# Changes to a nanobody against a PTS transporter IIB subunit

The target was the PTS mannose/fructose/sorbose transporter subunit IIB from Gemmatimonadota.

Target sequence: MSIDLVRVDERLIHGQVVVGWGERLRPQRYVVADDELAGSAWEQELYALAAPPDAEVAFVPVSEARARLAEWRADDRVTFVLLRSVEALCALAEGGGLDGLTVNLGGLHAGEGRREHLPYLHLSPRDEAALDALAAAGVGLEARDLPTSRGVPWREPTPDAGAGAPPPPRGGDGA

Starting nanobody, numbered sequentially along the chain: EVQLVESGGGLVQAGGSLRLSCVASGIISDDDLRAWYRQPPGNERDWVATIIGSSTIYADSVKGRFTVSRDNAKNTLYLQMNSLEPEDTATYYCWDFDEDIWGQGTLVTVSS

Here is the predicted structure of the unmutated complex.
Amino acid sequence: MSIDLVRVDERLIHGQVVVGWGERLRPQRYVVADDELAGSAWEQELYALAAPPDAEVAFVPVSEARARLAEWRADDRVTFVLLRSVEALCALAEGGGLDGLTVNLGGLHAGEGRREHLPYLHLSPRDEAALDALAAAGVGLEARDLPTSRGVPWREPTPDAGAGAPPPPRGGDGA
Amino acid sequence: EVQLVESGGGLVQAGGSLRLSCVASGIISDDDLRAWYRQPPGNERDWVATIIGSSTIYADSVKGRFTVSRDNAKNTLYLQMNSLEPEDTATYYCWDFDEDIWGQGTLVTVSS
Repeated sequence: MSIDLVRVDERLIHGQVVVGWGERLRPQRYVVADDELAGSAWEQELYALAAPPDAEVAFVPVSEARARLAEWRADDRVTFVLLRSVEALCALAEGGGLDGLTVNLGGLHAGEGRREHLPYLHLSPRDEAALDALAAAGVGLEARDLPTSRGVPWREPTPDAGAGAPPPPRGGDGA
Repeated sequence: EVQLVESGGGLVQAGGSLRLSCVASGIISDDDLRAWYRQPPGNERDWVATIIGSSTIYADSVKGRFTVSRDNAKNTLYLQMNSLEPEDTATYYCWDFDEDIWGQGTLVTVSS
């Protein structure tokens, strides 16, 4: 499969991605799907300097990345697709373009309204609800900061919920 | 006081269409995460679809047939149901993430 990494990481192109994942997977193309960054030439140049000089780096709006997923999956080039947030992941996933892939939850920093899921992965309750919906829709989700780290699946399936179903909303638990 | 009210349910023949509405009253919220669930007779509540901001995510059983939309001016969430099948028979519920509340449901019956 020519998209070898789809990763949510607030830092986008940085050492864990370039050295950790990049040395193992040897990507020829880095795609950063981010609406704000797509319009910011100076920030794009800063991120591009962090990537290997022989790799292609593209900065696109999330909607463009979504439209081009099938193209990137079909070509011969090893491709990383990087997203800054769970919200961007939801926009990218719309339309089913991530079916059959496992998305890497690689780094979301501590912040107000977020709780620690793993030392490198802090999520708001809204983020958790979004990830639950994505998992129920068939998107594979695994937390892993580095390829040498143990992958942690997003929530184990429960016997009572069945495969692919989200948990009941919180207000529905008081029966 | 905050409430969700579903409407638009009823009896429809297989292959037909129906549009459900979920009106939120008393909510002063920037909430952009809401969902539709359904409970078939004698079964547990199943997830149907979620809207997060402008993004929509669907259960496999309804993809291509159901569409969620939102009218923020009316504080209303819609579920457009096309190509209905008898297996779609259920009480349909709207859920709001921020308030963590459910509506009372609206019954959809699809006859063969």

All structures and effects on binding described here came from computational prediction, and none was measured experimentally.

1. F97H + D98E + S55T left predicted binding about the same. In the binder's CDR3, H97 covered target P125, R126 and A129 as F97 had and added a hydrogen bond to the P125 backbone, while E98 just reached R126. In CDR2, T55 extended serine's contact with target C90 to A91 and E94. The pose shifted, bringing binder L33, R45 and W102 against target A130, P168 and P166, respectively. These extra contacts brought no net benefit, and the starting design remained the incumbent.

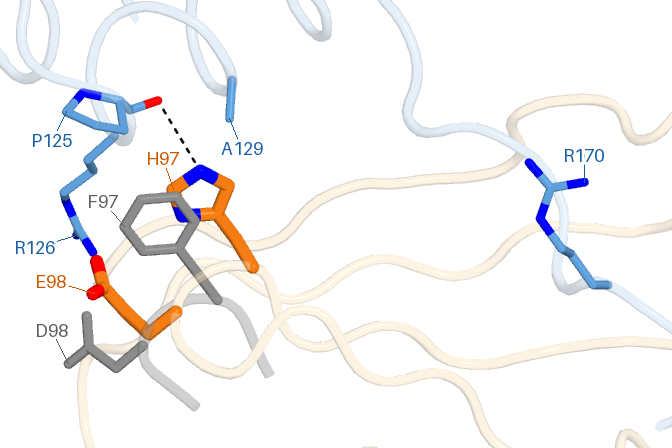
F97H + D98E beside target P125, R126, A129 and R170, with old side chains in gray, new ones in orange and target residues in blue. These views use one predicted model apiece and draw its polar contacts as dashes; a bond that most other predictions lack is treated as absent in the text.

2. With F97H + D98E + D100N, predicted affinity rose. Binder H97 kept phenylalanine's contacts with target P125, R126 and A129, and E98, like D98, had no stable partner. As the pose shifted, binder position 100 traded target R170 for P166, and framework W102 gained target P167. A neutral amide may have suited that proline-rich loop, but no single change was isolated. All three passed into the new incumbent.

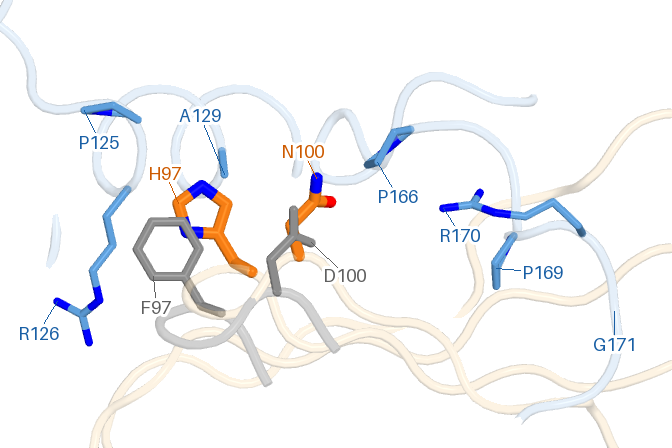
F97H + D100N with target P125, R126, A129 and loop residues including P166 and R170.

3. L33Y + S55Y + N100T made predicted binding much weaker. In the incumbent, CDR1 residue L33 lay against target A129 and A130, binder S55 against target C90, and binder N100 against target P166. The variant could not be placed reliably, so its contacts were unknown. Tyrosine may have been too bulky where the binder closely approached the target's helices. The changes were discarded.

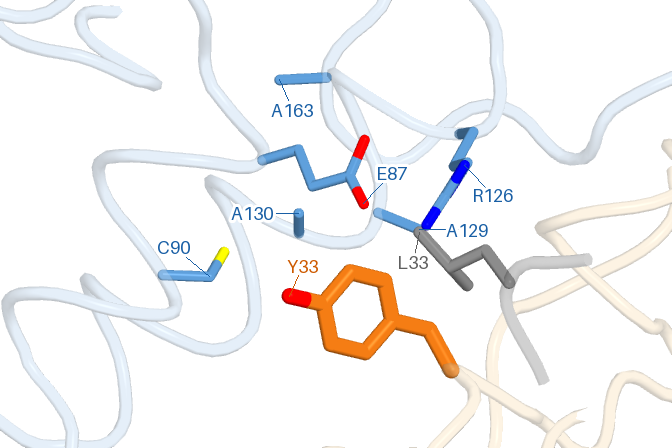
L33Y among target E87, C90, R126, A129, A130 and A163.

4. Y58P was predicted to destabilize the complex. Both tyrosine and proline at this CDR2 position only grazed target A137, so the contacts did not explain the loss. Proline restricts the backbone and removes an amide hydrogen, which could have disturbed the neighbouring binder residues T56 and I57. Y58 was retained.

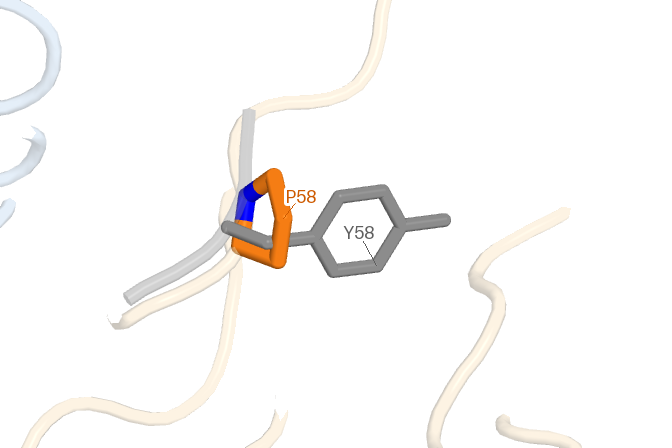
Y58P, with no target residue near enough to be drawn.

5. On its own, L33Y caused predicted affinity to fall sharply. Leucine had rested on target A129 and A130, whereas tyrosine gave no dependable pose. Alanines on a helix have no flexible side chain to move aside, so a large, rigid ring probably could not be accommodated. This change alone would have been enough to account for the loss in step 3, and the incumbent kept L33.

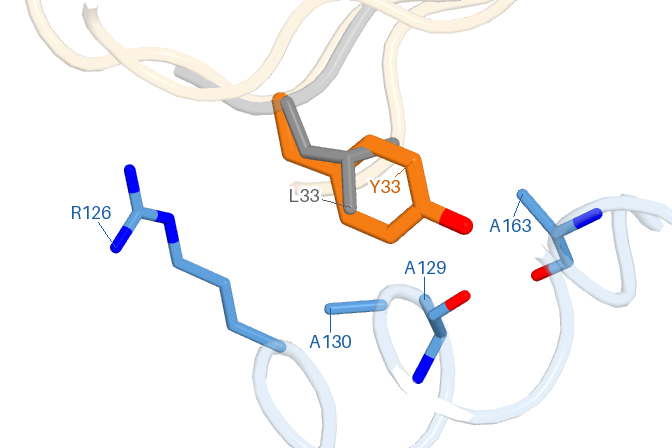
L33Y overlaid on the earlier design's pose, near target R126, A129, A130 and A163.

6. After D30E + S55I + H97E, predicted binding was far weaker. Binder D30 had made no lasting contact, S55 had touched target C90, and H97 had lain across target P125, R126 and A129. No trustworthy arrangement emerged for the variant. Glutamate near target R126 might look complementary, but it also added charge beside the binder's own E98 and E99. Its effect could not be separated from the others, and the incumbent stood.

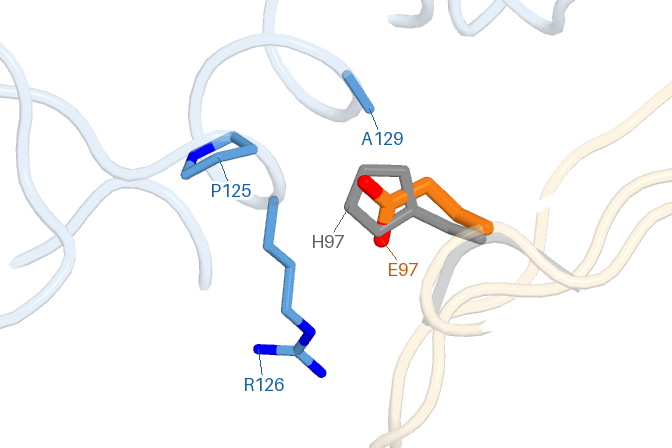
H97E laid onto the earlier design's pose, with target P125, R126 and A129.

7. S29G + R34M + S55T was predicted to stabilize the complex. CDR1 positions 29 and 34 had no consistent target contact before or after. Binder T55 reached target A91 and E94 as well as C90, and binder I52 gained target E87. Threonine adds a methyl group while keeping a hydroxyl, plausibly suiting this partly nonpolar, partly acidic surface. However, the same T55 contacts had accompanied no gain in step 1, so indirect effects from CDR1 may have mattered. All three changes were carried forward.

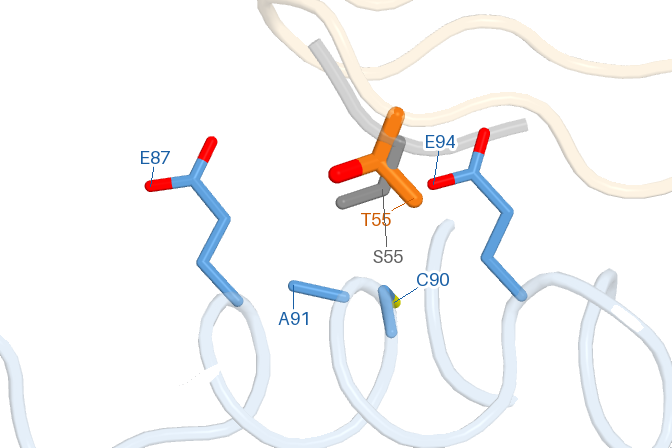
S55T next to target E87, C90, A91 and E94.

8. Predicted affinity fell steeply with I52L + T55I + E99R. Binder I52 had spanned two target helices through E87, C90 and A130, T55 had met target C90, A91 and E94, and binder E99 had lacked a steady partner. The variant had no credible pose. Reshaping two CDR2 side chains around target C90 may have spoiled their fit, although the charge reversal in CDR3 could also have contributed. None was kept.

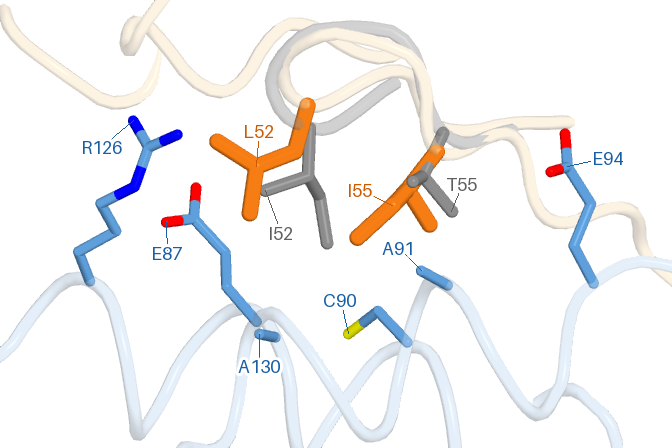
I52L + T55I on the earlier design's pose, with target E87, C90, A91, E94, R126 and A130.

9. L33F was predicted to destabilize the complex severely. Leucine had been nestled against target R126, A129 and A130, and with phenylalanine the binder's placement became uncertain. Since phenylalanine lacks tyrosine's hydroxyl, this result and step 5 together pointed to the size and shape of the ring as the likely problem. The incumbent was unchanged.

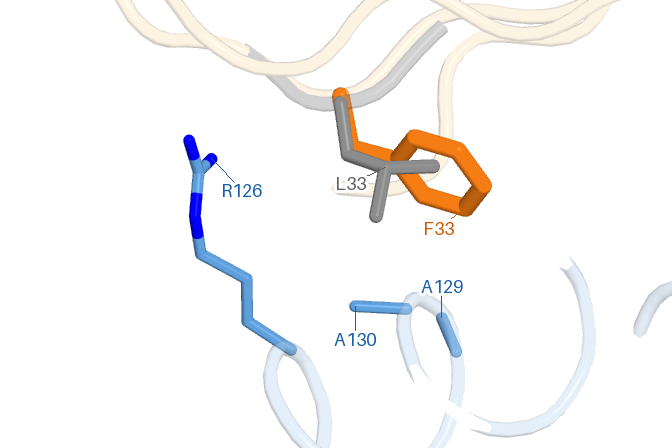
L33F superposed on the earlier design's pose, beside target R126, A129 and A130.

10. D32N + T50D + T55V gave much weaker predicted binding. Binder D32, initially salt-bridged to target R126, by now only brushed it. Binder T50 had sat on target A133, and T55 on target C90, A91 and E94. With no reliable new pose, the cause stayed open. A carboxylate against the methyl group of A133 would be costly to bury, but the variant also lost a charge at binder position 32 and a hydroxyl at 55. It was set aside.

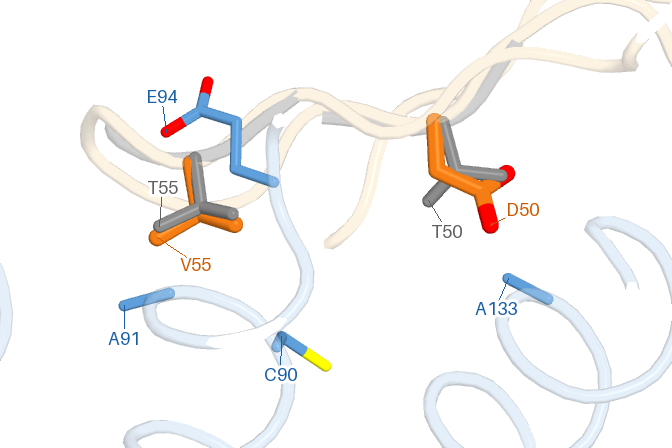
T50D + T55V placed on the earlier design's pose, with target C90, A91, E94 and A133.

11. W95L brought a large fall in predicted affinity. This CDR3 tryptophan had touched target P169 in the starting design but had no persistent contact in the incumbent, and the leucine variant could not be positioned with confidence. Direct contacts therefore offered no explanation. The indole may have supported the binder's own structure beneath the interface. W95 stayed.

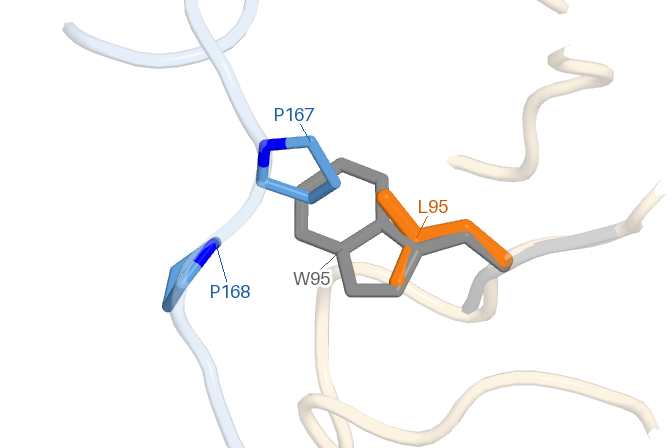
W95L overlaid on the earlier design's pose, near target P167 and P168.

12. Predicted binding was stronger with I57L. Isoleucine at this CDR2 position had contacted target C90, A133 and L134, while leucine kept A133 and L134. The two side chains have the same size and similar hydrophobicity, so moving the branch away from the backbone probably gave a better fit to this nonpolar patch, even without a new partner. The variant became the incumbent.

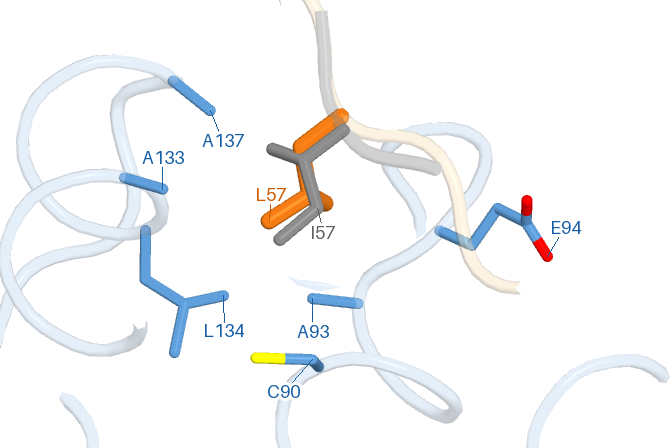
I57L among target C90, A93, E94, A133, L134 and A137.

13. L33I + I52L + E98Y was predicted to destabilize the complex greatly. Binder L33 had fitted against target R126, A129 and A130, and I52 against target E87, C90 and A130. Binder E98 had by now formed a salt bridge with R126, which tyrosine could not reproduce. No convincing pose was found. Either the lost charge or the altered branching could have been responsible, since step 12 had shown that leucine and isoleucine were not always interchangeable. All three changes were dropped.

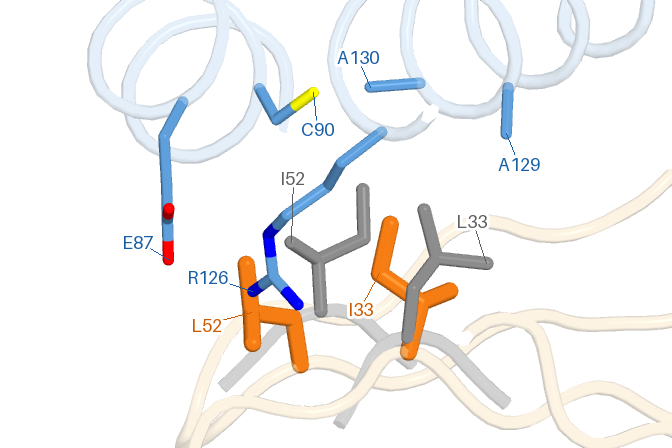
L33I + I52L on the earlier design's pose, with target E87, C90, R126, A129 and A130.

14. Predicted affinity rose with D30S + H97N + N100D. Binder H97 had contacted target P125, R126 and A129 and hydrogen-bonded to the P125 backbone, whereas N97 retained only A129. Binder position 100, restored to aspartate, lost its faint contact with target P169 and R170, and position 30 still had no regular partner. Meanwhile, binder W95 came to rest on target A129. The smaller residue at 97 may have let the tryptophan approach, though it was not tested alone. The incumbent took all three changes.

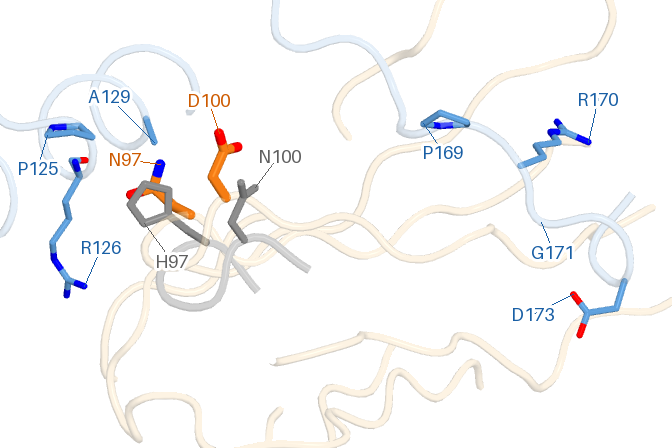
H97N + N100D with target P125, R126, A129 and residues including P169 and R170.

15. T55K left predicted binding far weaker. Threonine had sat against target C90, A91 and E94, and lysine yielded no well-defined complex. Although target E87 and E94 might seem to invite a positive charge, the site apparently suited a compact side chain better than a long, charged one. The incumbent kept T55.

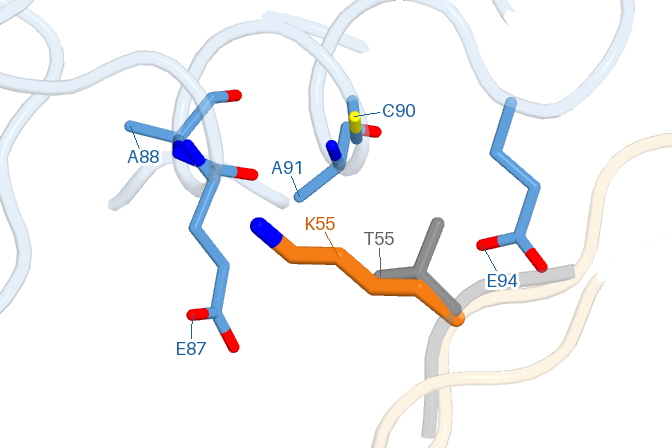
T55K laid onto the earlier design's pose, beside target E87, A88, C90, A91 and E94.

16. With T55I + N97F + E99Y, predicted affinity fell. Binder I55 kept threonine's partners, F97 reached target P125 and R126 in addition to A129, and position 99 remained without a stable contact. Elsewhere, binder I52, L57 and W95 lost their respective contacts with target E87, C90 and A129, all present in the incumbent. The larger side chains may have held their neighbours away from the target. Isoleucine at 55 was thus compatible with a defined pose, suggesting that it had not been the sole cause of the losses in steps 6 and 8. The variant was not adopted.

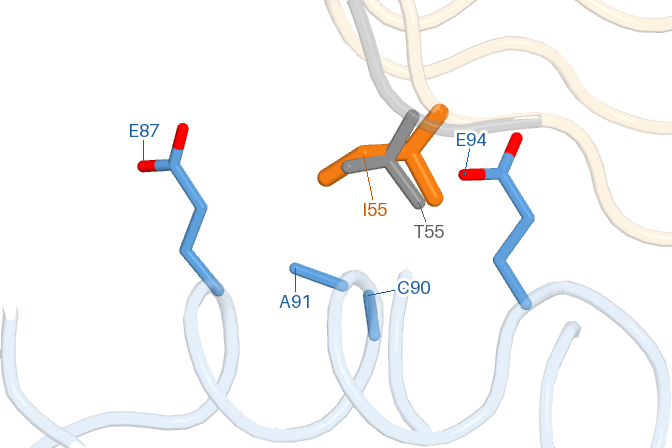
T55I next to target E87, C90, A91 and E94.

17. L33P + S54T + L57F was predicted to destabilize the complex by a wide margin. Binder L33 had covered target R126, A129 and A130, S54 had skimmed target E94, and L57 had lain on target C90, A133 and L134. The variant's pose was too uncertain to interpret. Proline could have distorted CDR1 and phenylalanine could have overfilled the nonpolar patch, but their effects were inseparable. The incumbent held.

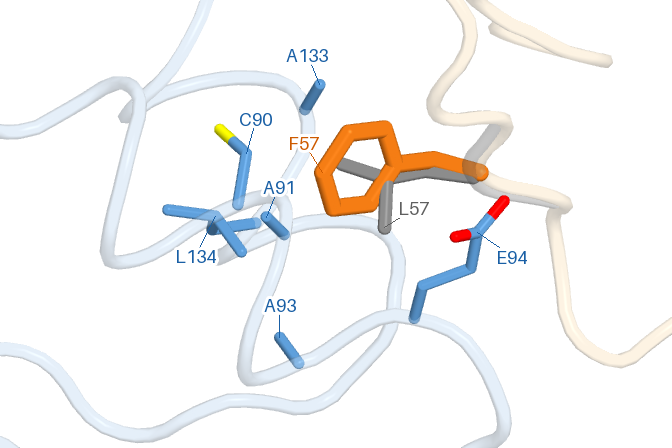
L57F superposed on the earlier design's pose, with target C90, A91, A93, E94, A133 and L134.

18. Predicted binding was much weaker after D32N + L57M + Y58M. Binder D32 and Y58 had made only marginal contact with target R126 and A137, respectively, while L57 had occupied the patch of target C90, A133 and L134. No reliable placement was obtained. Flexible methionine may have filled that patch less well, but D32N had also featured in the loss at step 10 and could not be excluded. The changes were rejected.

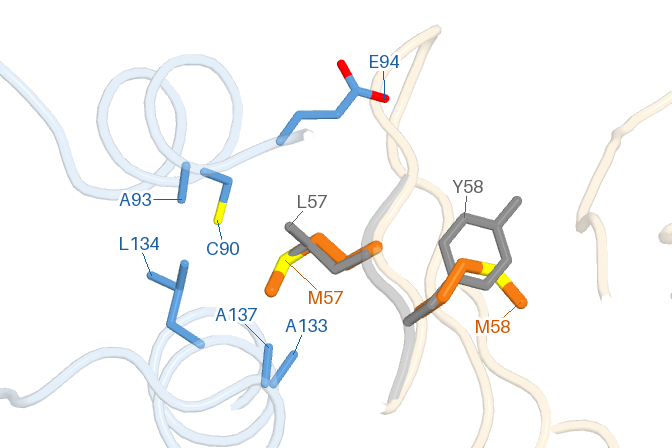
L57M + Y58M on the earlier design's pose, with target C90, A93, E94, A133, L134 and A137.

The best design was the incumbent from step 14, which differed from the start by S29G + D30S + R34M + S55T + I57L + F97N + D98E. Its predicted binding was far stronger than that of the starting nanobody, and its interface was modelled with confidence.

Final sequence: EVQLVESGGGLVQAGGSLRLSCVASGIIGSDDLMAWYRQPPGNERDWVATIIGSTTLYADSVKGRFTVSRDNAKNTLYLQMNSLEPEDTATYYCWDNEEDIWGQGTLVTVSS

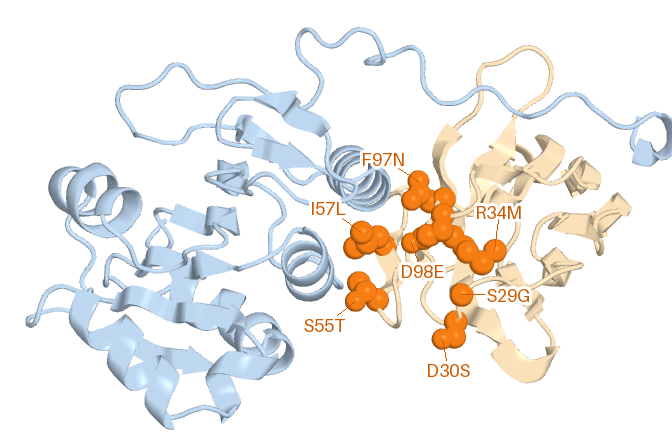
The whole final complex, with the target in pale blue, the binder in pale orange and side chains that differ from the start as orange spheres.

Overall, the predictions favored a close fit of modest side chains against the target's alanine-rich helices. These included leucine at binder position 33 against target R126, A129 and A130, threonine at 55 against target C90, A91 and E94, and leucine at 57 against target C90, A133 and L134. Binder I52 covered target E87, C90 and R126, while T50 and framework W47 met target A133, although none of these three was changed alone. In CDR3, the favored combination placed tryptophan at 95 and a small polar residue at 97 on target A129.

Polar contacts surrounded this core. Target R126 formed a salt bridge with binder E98 and a hydrogen bond with the backbone of binder D31, and target E94 hydrogen-bonded to both the backbone and side chain of binder T56. Framework R45 and W102 held the target loop around A165 and P168.

The predictions argued against aromatic rings at binder position 33, lysine at 55, proline at 58 and leucine at 95. Aspartate at 50, leucine at 52, asparagine at 32, and phenylalanine or methionine at 57 also warranted caution, though they appeared only alongside other changes. Shape seemed to matter more than added contacts, and even residues with little direct contact could be important to predicted affinity.